Biochemist: The target is the N-terminal domain of glutathione S-transferase 1 from Onchocerca volvulus: EKYTLTYFNGRGRAEVIRLLFALANVSYEDNRITRDEWKYLKPRTPFGHVPMLNVSGNVLGESHAIELLLGGRFGLLG

The starting design is a 92-residue minibinder: GEEELEKALEVQRAHIVARKALVSGSPERRRAVLNLARLAKKRGFSVREIVLKQLEAAAEAKFGDDEEAQERFIRELREAFEEVIEEVEREN

Predicted starting complex, target first:
């Protein structure tokens, strides 16, 4: 599956998500956006918040939901 | 697998419902946050972390870049949500 993570350039709410990808050695696009880019993107997103994870064309929001998905898929829940 | 996605979607829905209720000032906001907190506990997340981060997210959604308004919103609701956290942590 193709993964694209959209979040700012910083740890914040994406810290655990990025660590999960690294621990699992799973390739993903790390789309680091600026504050100006977010002002443009925010009204055009399904949730109005980041982080967002695109999973093969389907967008999942909410950091804890993303963490639960990746942890489950990568066998890292535990 | 599909089970992992279903669990993630349930968590996502609970977050969205709680955020919308908080932003709108809905009379259902306590129930929505309580449901999110119970789900967080079920899934092994810190109840306190999820509830307090949802307060922050709702404040940002409601007031945008107005940090003072965000802080007032969080402060005004903090006690009610401490009650929710304590209630969920005592369950079982």
């Amino acid at each position: 599956e193709k993964y694209t993570l959209t979040y700012f350039n910083g740890r914040g709410r994406a810290e655990v998500i990025r660590l999960l990808f690294a621990l699992a050695n799973v390739s993903y696009e790390d789309n680091r956006i600026t504050r100006d880019e977010w002002k443009y993107l925010k009204p055009r997103t399904p949730f109005g918040h980041v982080p967002m994870l695109n999973v093969s064309g389907n967008v999942l929001g909410e950091s804890h939901a993303i963490e639960l998905l990746l942890g489950g898929r990568f066998g890292l829940l535990g | 697998g599909e089970e992992e996605l279903e669990k993630a979607l349930e968590v996502q829905r609970a977050h969205i419902v709680a955020r919308k209720a908080l932003v709108s000032g809905s009379p259902e906001r306590r129930r929505a946050v309580l449901n999110l907190a119970r789900l967080a506990k079920k899934r092994g997340f810190s109840v306190r972390e999820i509830v307090l981060k949802q307060l922050e997210a709702a404040a940002e959604a409601k007031f945008g870049d107005d940090e003072e308004a965000q802080e007032r919103f969080i402060r005004e609701l903090r006690e009610a949500f401490e009650e929710v956290i304590e209630e969920v942590e005592r369950e079982n």

How does it sit?

Structural biologist: All the structures and binding effects here are computed, not measured. The binder's first helix lies across target helix residues H64, A65, L69, G72 and R73, and reaches loop residues F47, H49, G61 and E62. Binder R43, F45 and I50 cover the target's H64 and L68.

Biochemist: Take a mutant with Q12→N, H15→L, I50→V and I74→L. What happens?

Structural biologist: Q12 touches target F47 and L60 through E62, hydrogen-bonding to the G61 backbone. H15 meets target E62, I50 meets H64, and I74 has no steady partner. The set is predicted to impair binding greatly. No reliable pose emerges, and no single mutation can be blamed. The start remains the incumbent, our best design so far.

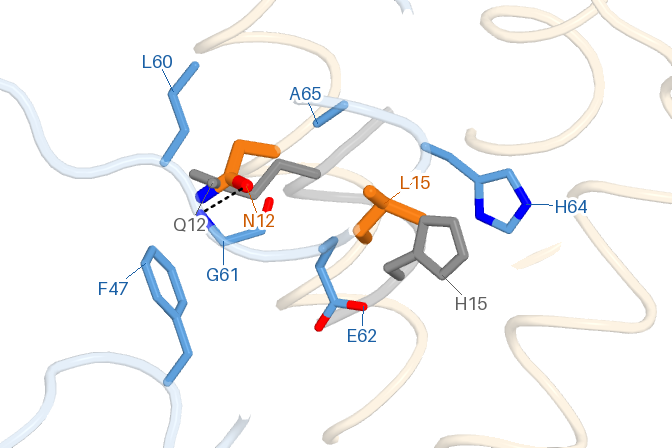
Q12→N and H15→L near target F47, G61 and E62, with old side chains gray, new ones orange and target residues blue. Throughout, dashed lines are the polar contacts of just the one model drawn; the text counts only contacts that most of the models share.

Biochemist: What about V11→F?

Structural biologist: V11 rests against target H64 and A65. Phenylalanine is predicted to improve binding, making this the incumbent. It keeps those contacts and reaches target L68, probably burying more of the helix's nonpolar surface.

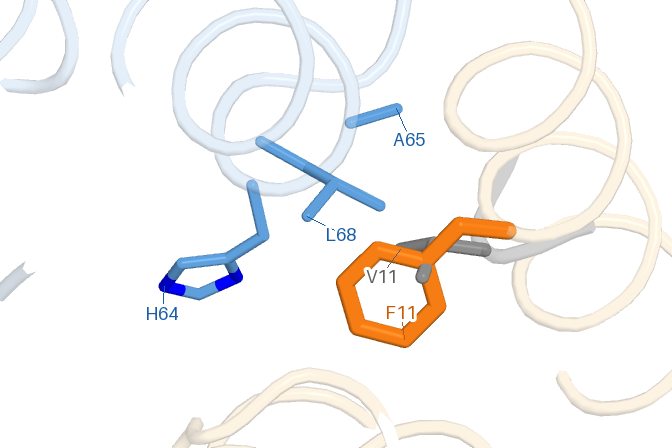
V11→F beside target H64, A65 and L68.

Biochemist: And L5→Q, A8→F, Q12→W and F45→R together?

Structural biologist: In the incumbent, L5 touches target N58 and L69, A8 touches L60 and L69, Q12 bonds to G61, and F45 covers H64, E67 and L68. Predicted binding is severely impaired, with no dependable pose. Crowding at positions 8 and 12, or lost hydrophobic packing at 5 and 45, could be responsible.

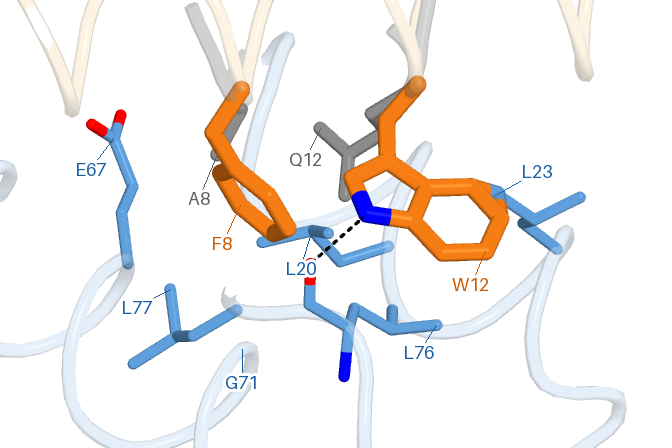
Q12→W and A8→F, with the old binder laid onto the new pose and target L20, L23, E67 and L76 drawn.

Biochemist: How does Q12→N do alone?

Structural biologist: Q12 lies against target F47, L60 and E62 while bonding to G61. Predicted binding is essentially unchanged, so glutamine stays. Asparagine loses target F47 but keeps the G61 bond, touches A65 and bonds to the E62 backbone, apparently an even trade. Alone, it cannot explain the first mutant's result.

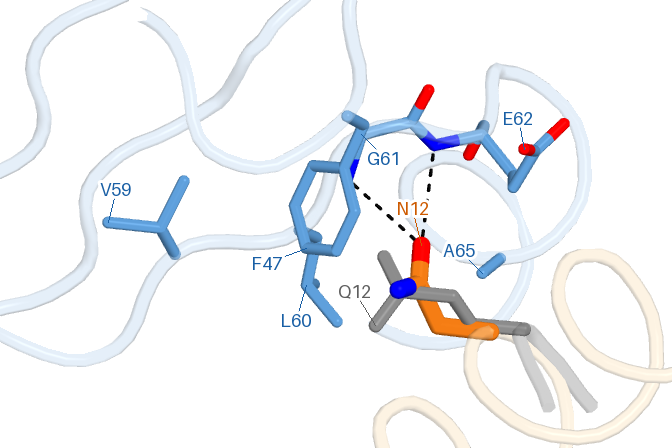
Q12→N among target F47, L60, G61, E62 and A65.

Biochemist: What does F11→T do?

Structural biologist: F11 spans target H64, A65 and L68. The mutation is predicted to impair binding sharply. Threonine reaches only A65, and new contacts elsewhere apparently cannot replace the ring's coverage.

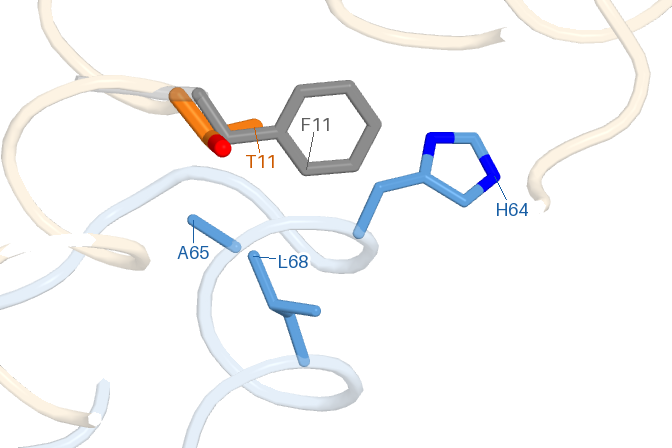
F11→T beside target H64, A65 and L68.

Biochemist: Suppose we combine L5→Y, R19→Y, R43→F and I50→N.

Structural biologist: L5 contacts target N58 and L69, R19 forms a salt bridge with E62, R43 leans on L68, and I50 on H64. A large impairment of binding is predicted. The mutant cannot be placed with confidence, so its contacts offer no explanation.

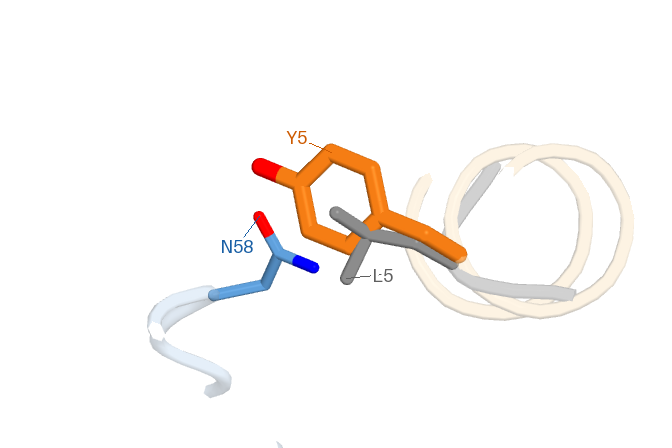
L5→Y near target N58, with the old binder laid onto the new pose.

Biochemist: And Q12→H?

Structural biologist: Glutamine holds the target's G61 backbone, amid F47, L60 and E62. Histidine is predicted to impair binding. It preserves those contacts, but binder I16 loses target F47. Perhaps the rigid ring disturbs neighbouring packing.

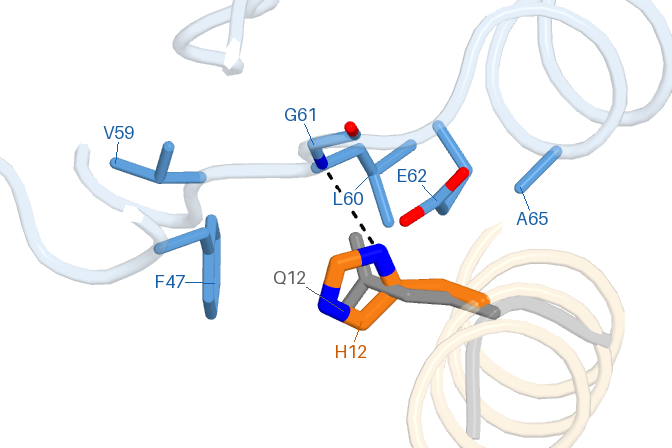
Q12→H among target F47, L60, G61 and E62.

Biochemist: What of G1→Q, E4→Q, F11→A and R19→K?

Structural biologist: G1's backbone bonds to target R73, E4 touches G72 and R73, F11 covers H64, A65 and L68, and R19 pairs with E62. Together the mutations are predicted to impair binding heavily. Q1 touches target R73, and Q4 and K19 keep their predecessors' partners, but A11 reaches only A65, and binder Q12 loses its packing against E62. Given the threonine result, I suspect the missing ring, though it isn't isolated here.

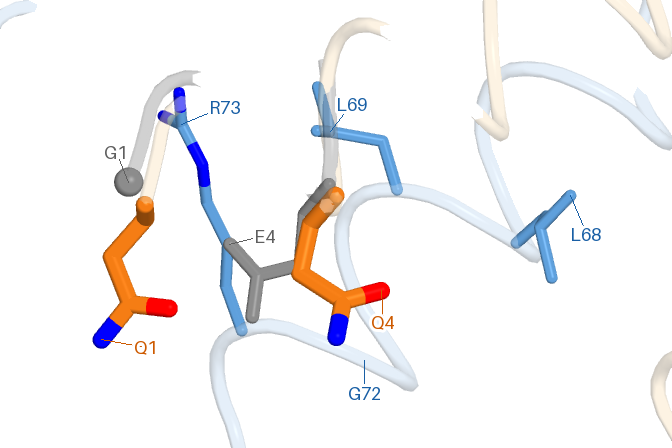
E4→Q and G1→Q near target L69, G72 and R73.

Biochemist: How about R43→Y, I50→V, K53→D and F81→L?

Structural biologist: R43 meets target L68 and I50 meets H64, while K53 and F81 make no lasting target contact. This set is predicted to improve binding slightly, and all four mutations carry forward. Y43 and V50 keep the same partners, and L81 stays out of contact. D53 gains a salt bridge to target R13 and a hydrogen bond to H64. An acid plausibly suits that patch better than lysine, but the credit belongs to the group.

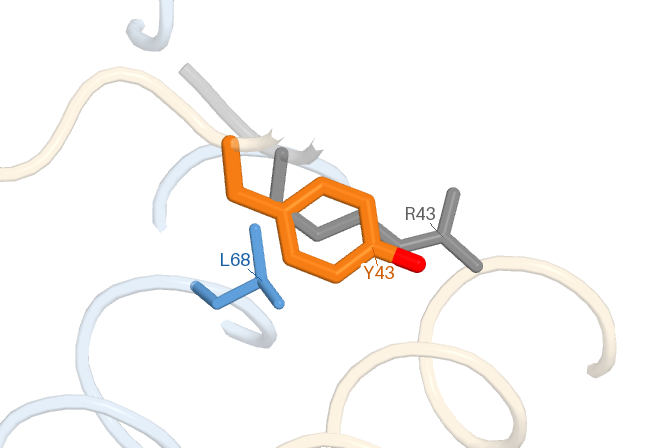
R43→Y against target L68.

Biochemist: Then Y43→H?

Structural biologist: Y43 lies on target L68. Predicted binding holds about level, and tyrosine stays. Histidine touches the same leucine, as arginine does, suggesting that this contact accepts varied side chains.

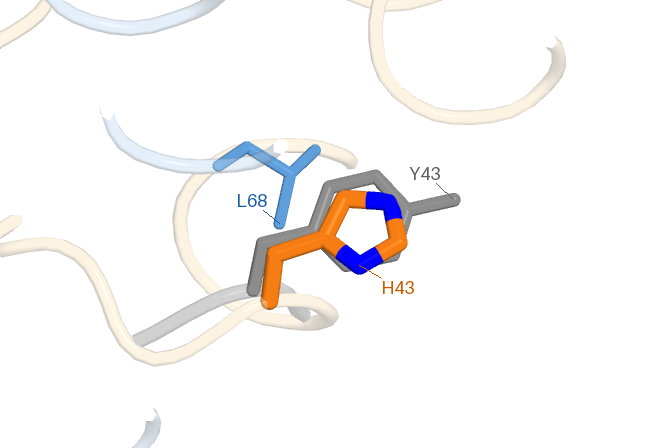
Y43→H against target L68.

Biochemist: What happens with E2→D?

Structural biologist: E2, in the binder's opening loop, has no stable target partner. Shortening it is predicted to improve binding a little, giving a new incumbent. D2 forms a salt bridge with target R73, while binder G1 loses its backbone bond to that arginine. The exchange may explain why the gain is small.

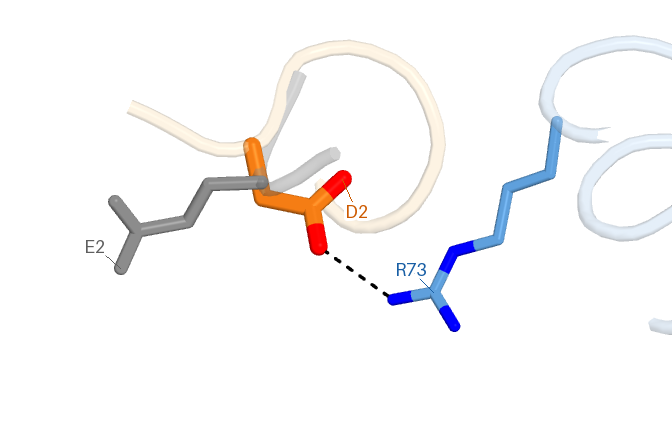
E2→D beside target R73.

Biochemist: And R19→N?

Structural biologist: R19 pairs with target E62. The mutation leaves predicted binding about the same, so arginine is kept. Asparagine makes no steady contact, which suggests the bridge adds little, perhaps because water competes for both charges.

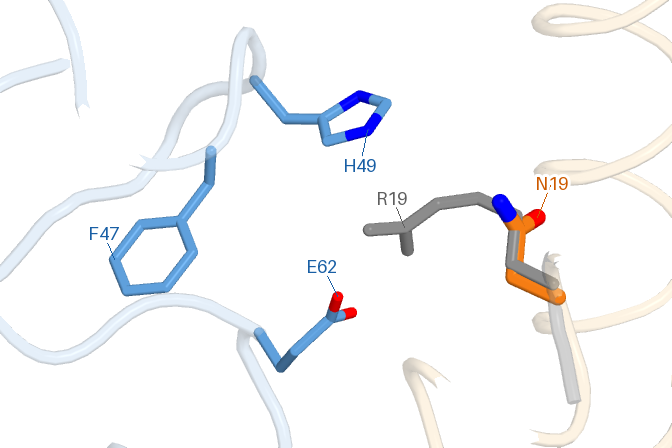
R19→N near target F47, H49 and E62.

Biochemist: Consider D2→Q, K7→S, F45→H and D53→S.

Structural biologist: D2 pairs with target R73, K7 grazes L68, F45 covers H64, E67 and L68, and D53 bonds to H64. The combination is predicted to impair binding greatly. Q2 loses the bridge, S7 still skims target L68, and S53 only brushes H64. H45 keeps target H64 and E67 and bonds to the H64 backbone, but loses L68. The losses of charge and nonpolar packing may add up.

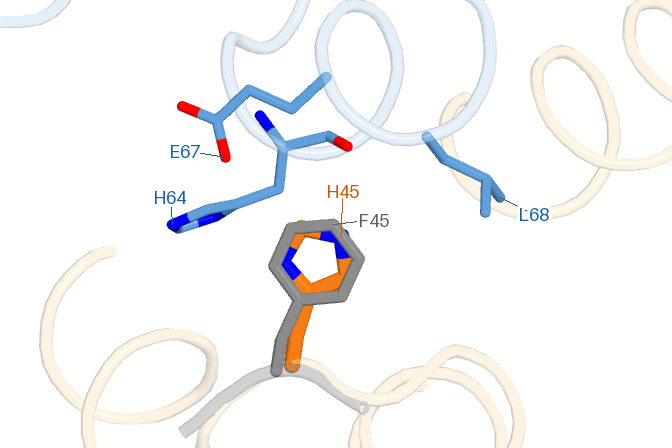
F45→H beside target H64, E67 and L68.

Biochemist: What about V33→F?

Structural biologist: V33, in the binder's second helix, has no persistent target contact. Predicted binding hardly moves, and valine stays. Phenylalanine finds no partner either, presumably because it sits outside the interface.

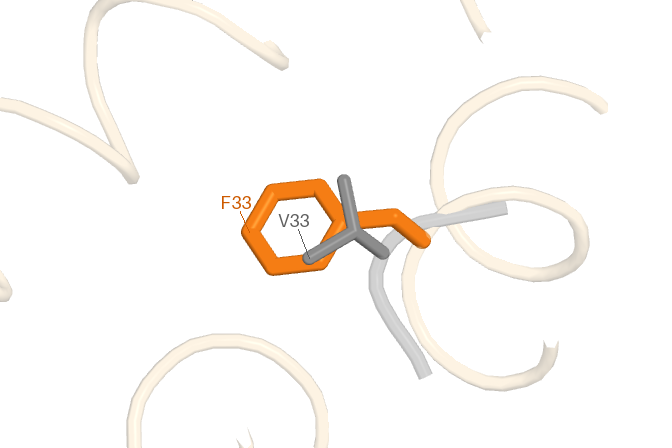
V33→F, with no target residue close enough to draw.

Biochemist: Which design comes out best overall?

Structural biologist: The incumbent carrying E2→D, V11→F, R43→Y, I50→V, K53→D and F81→L. Together these are predicted to improve binding greatly over the start, and the interface is modelled with confidence. Its sequence is: GDEELEKALEFQRAHIVARKALVSGSPERRRAVLNLARLAKKYGFSVREVVLDQLEAAAEAKFGDDEEAQERFIRELREALEEVIEEVEREN

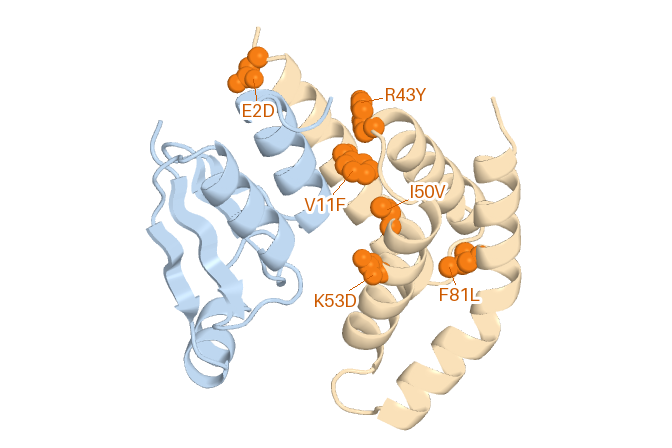
The whole final complex, with the target pale blue, the binder pale orange and side chains that differ from the start as orange spheres.

Biochemist: So what does this target want from a binder?

Structural biologist: The predictions favor broad nonpolar coverage of its helix. The clearest case is a large aromatic at binder position 11, over target H64, A65 and L68. Binder L5 and A8 against target L69, and binder F45 and V50 around target H64, extend that surface, though their individual contributions are unresolved.

At position 12, they favor glutamine or asparagine bonding to the target's G61 backbone. Aspartate at 2, beside target R73, helps slightly. Aspartate at 53 may help too: in the final model it keeps its bond to target H64, though not the bridge to R13. Positions 19 and 43 look more forgiving.

They argue against small side chains at 11 and histidine at 12. They also suggest caution over polar replacements at 5, 45 or 50, which appear only in combined mutants, all with much poorer predicted binding.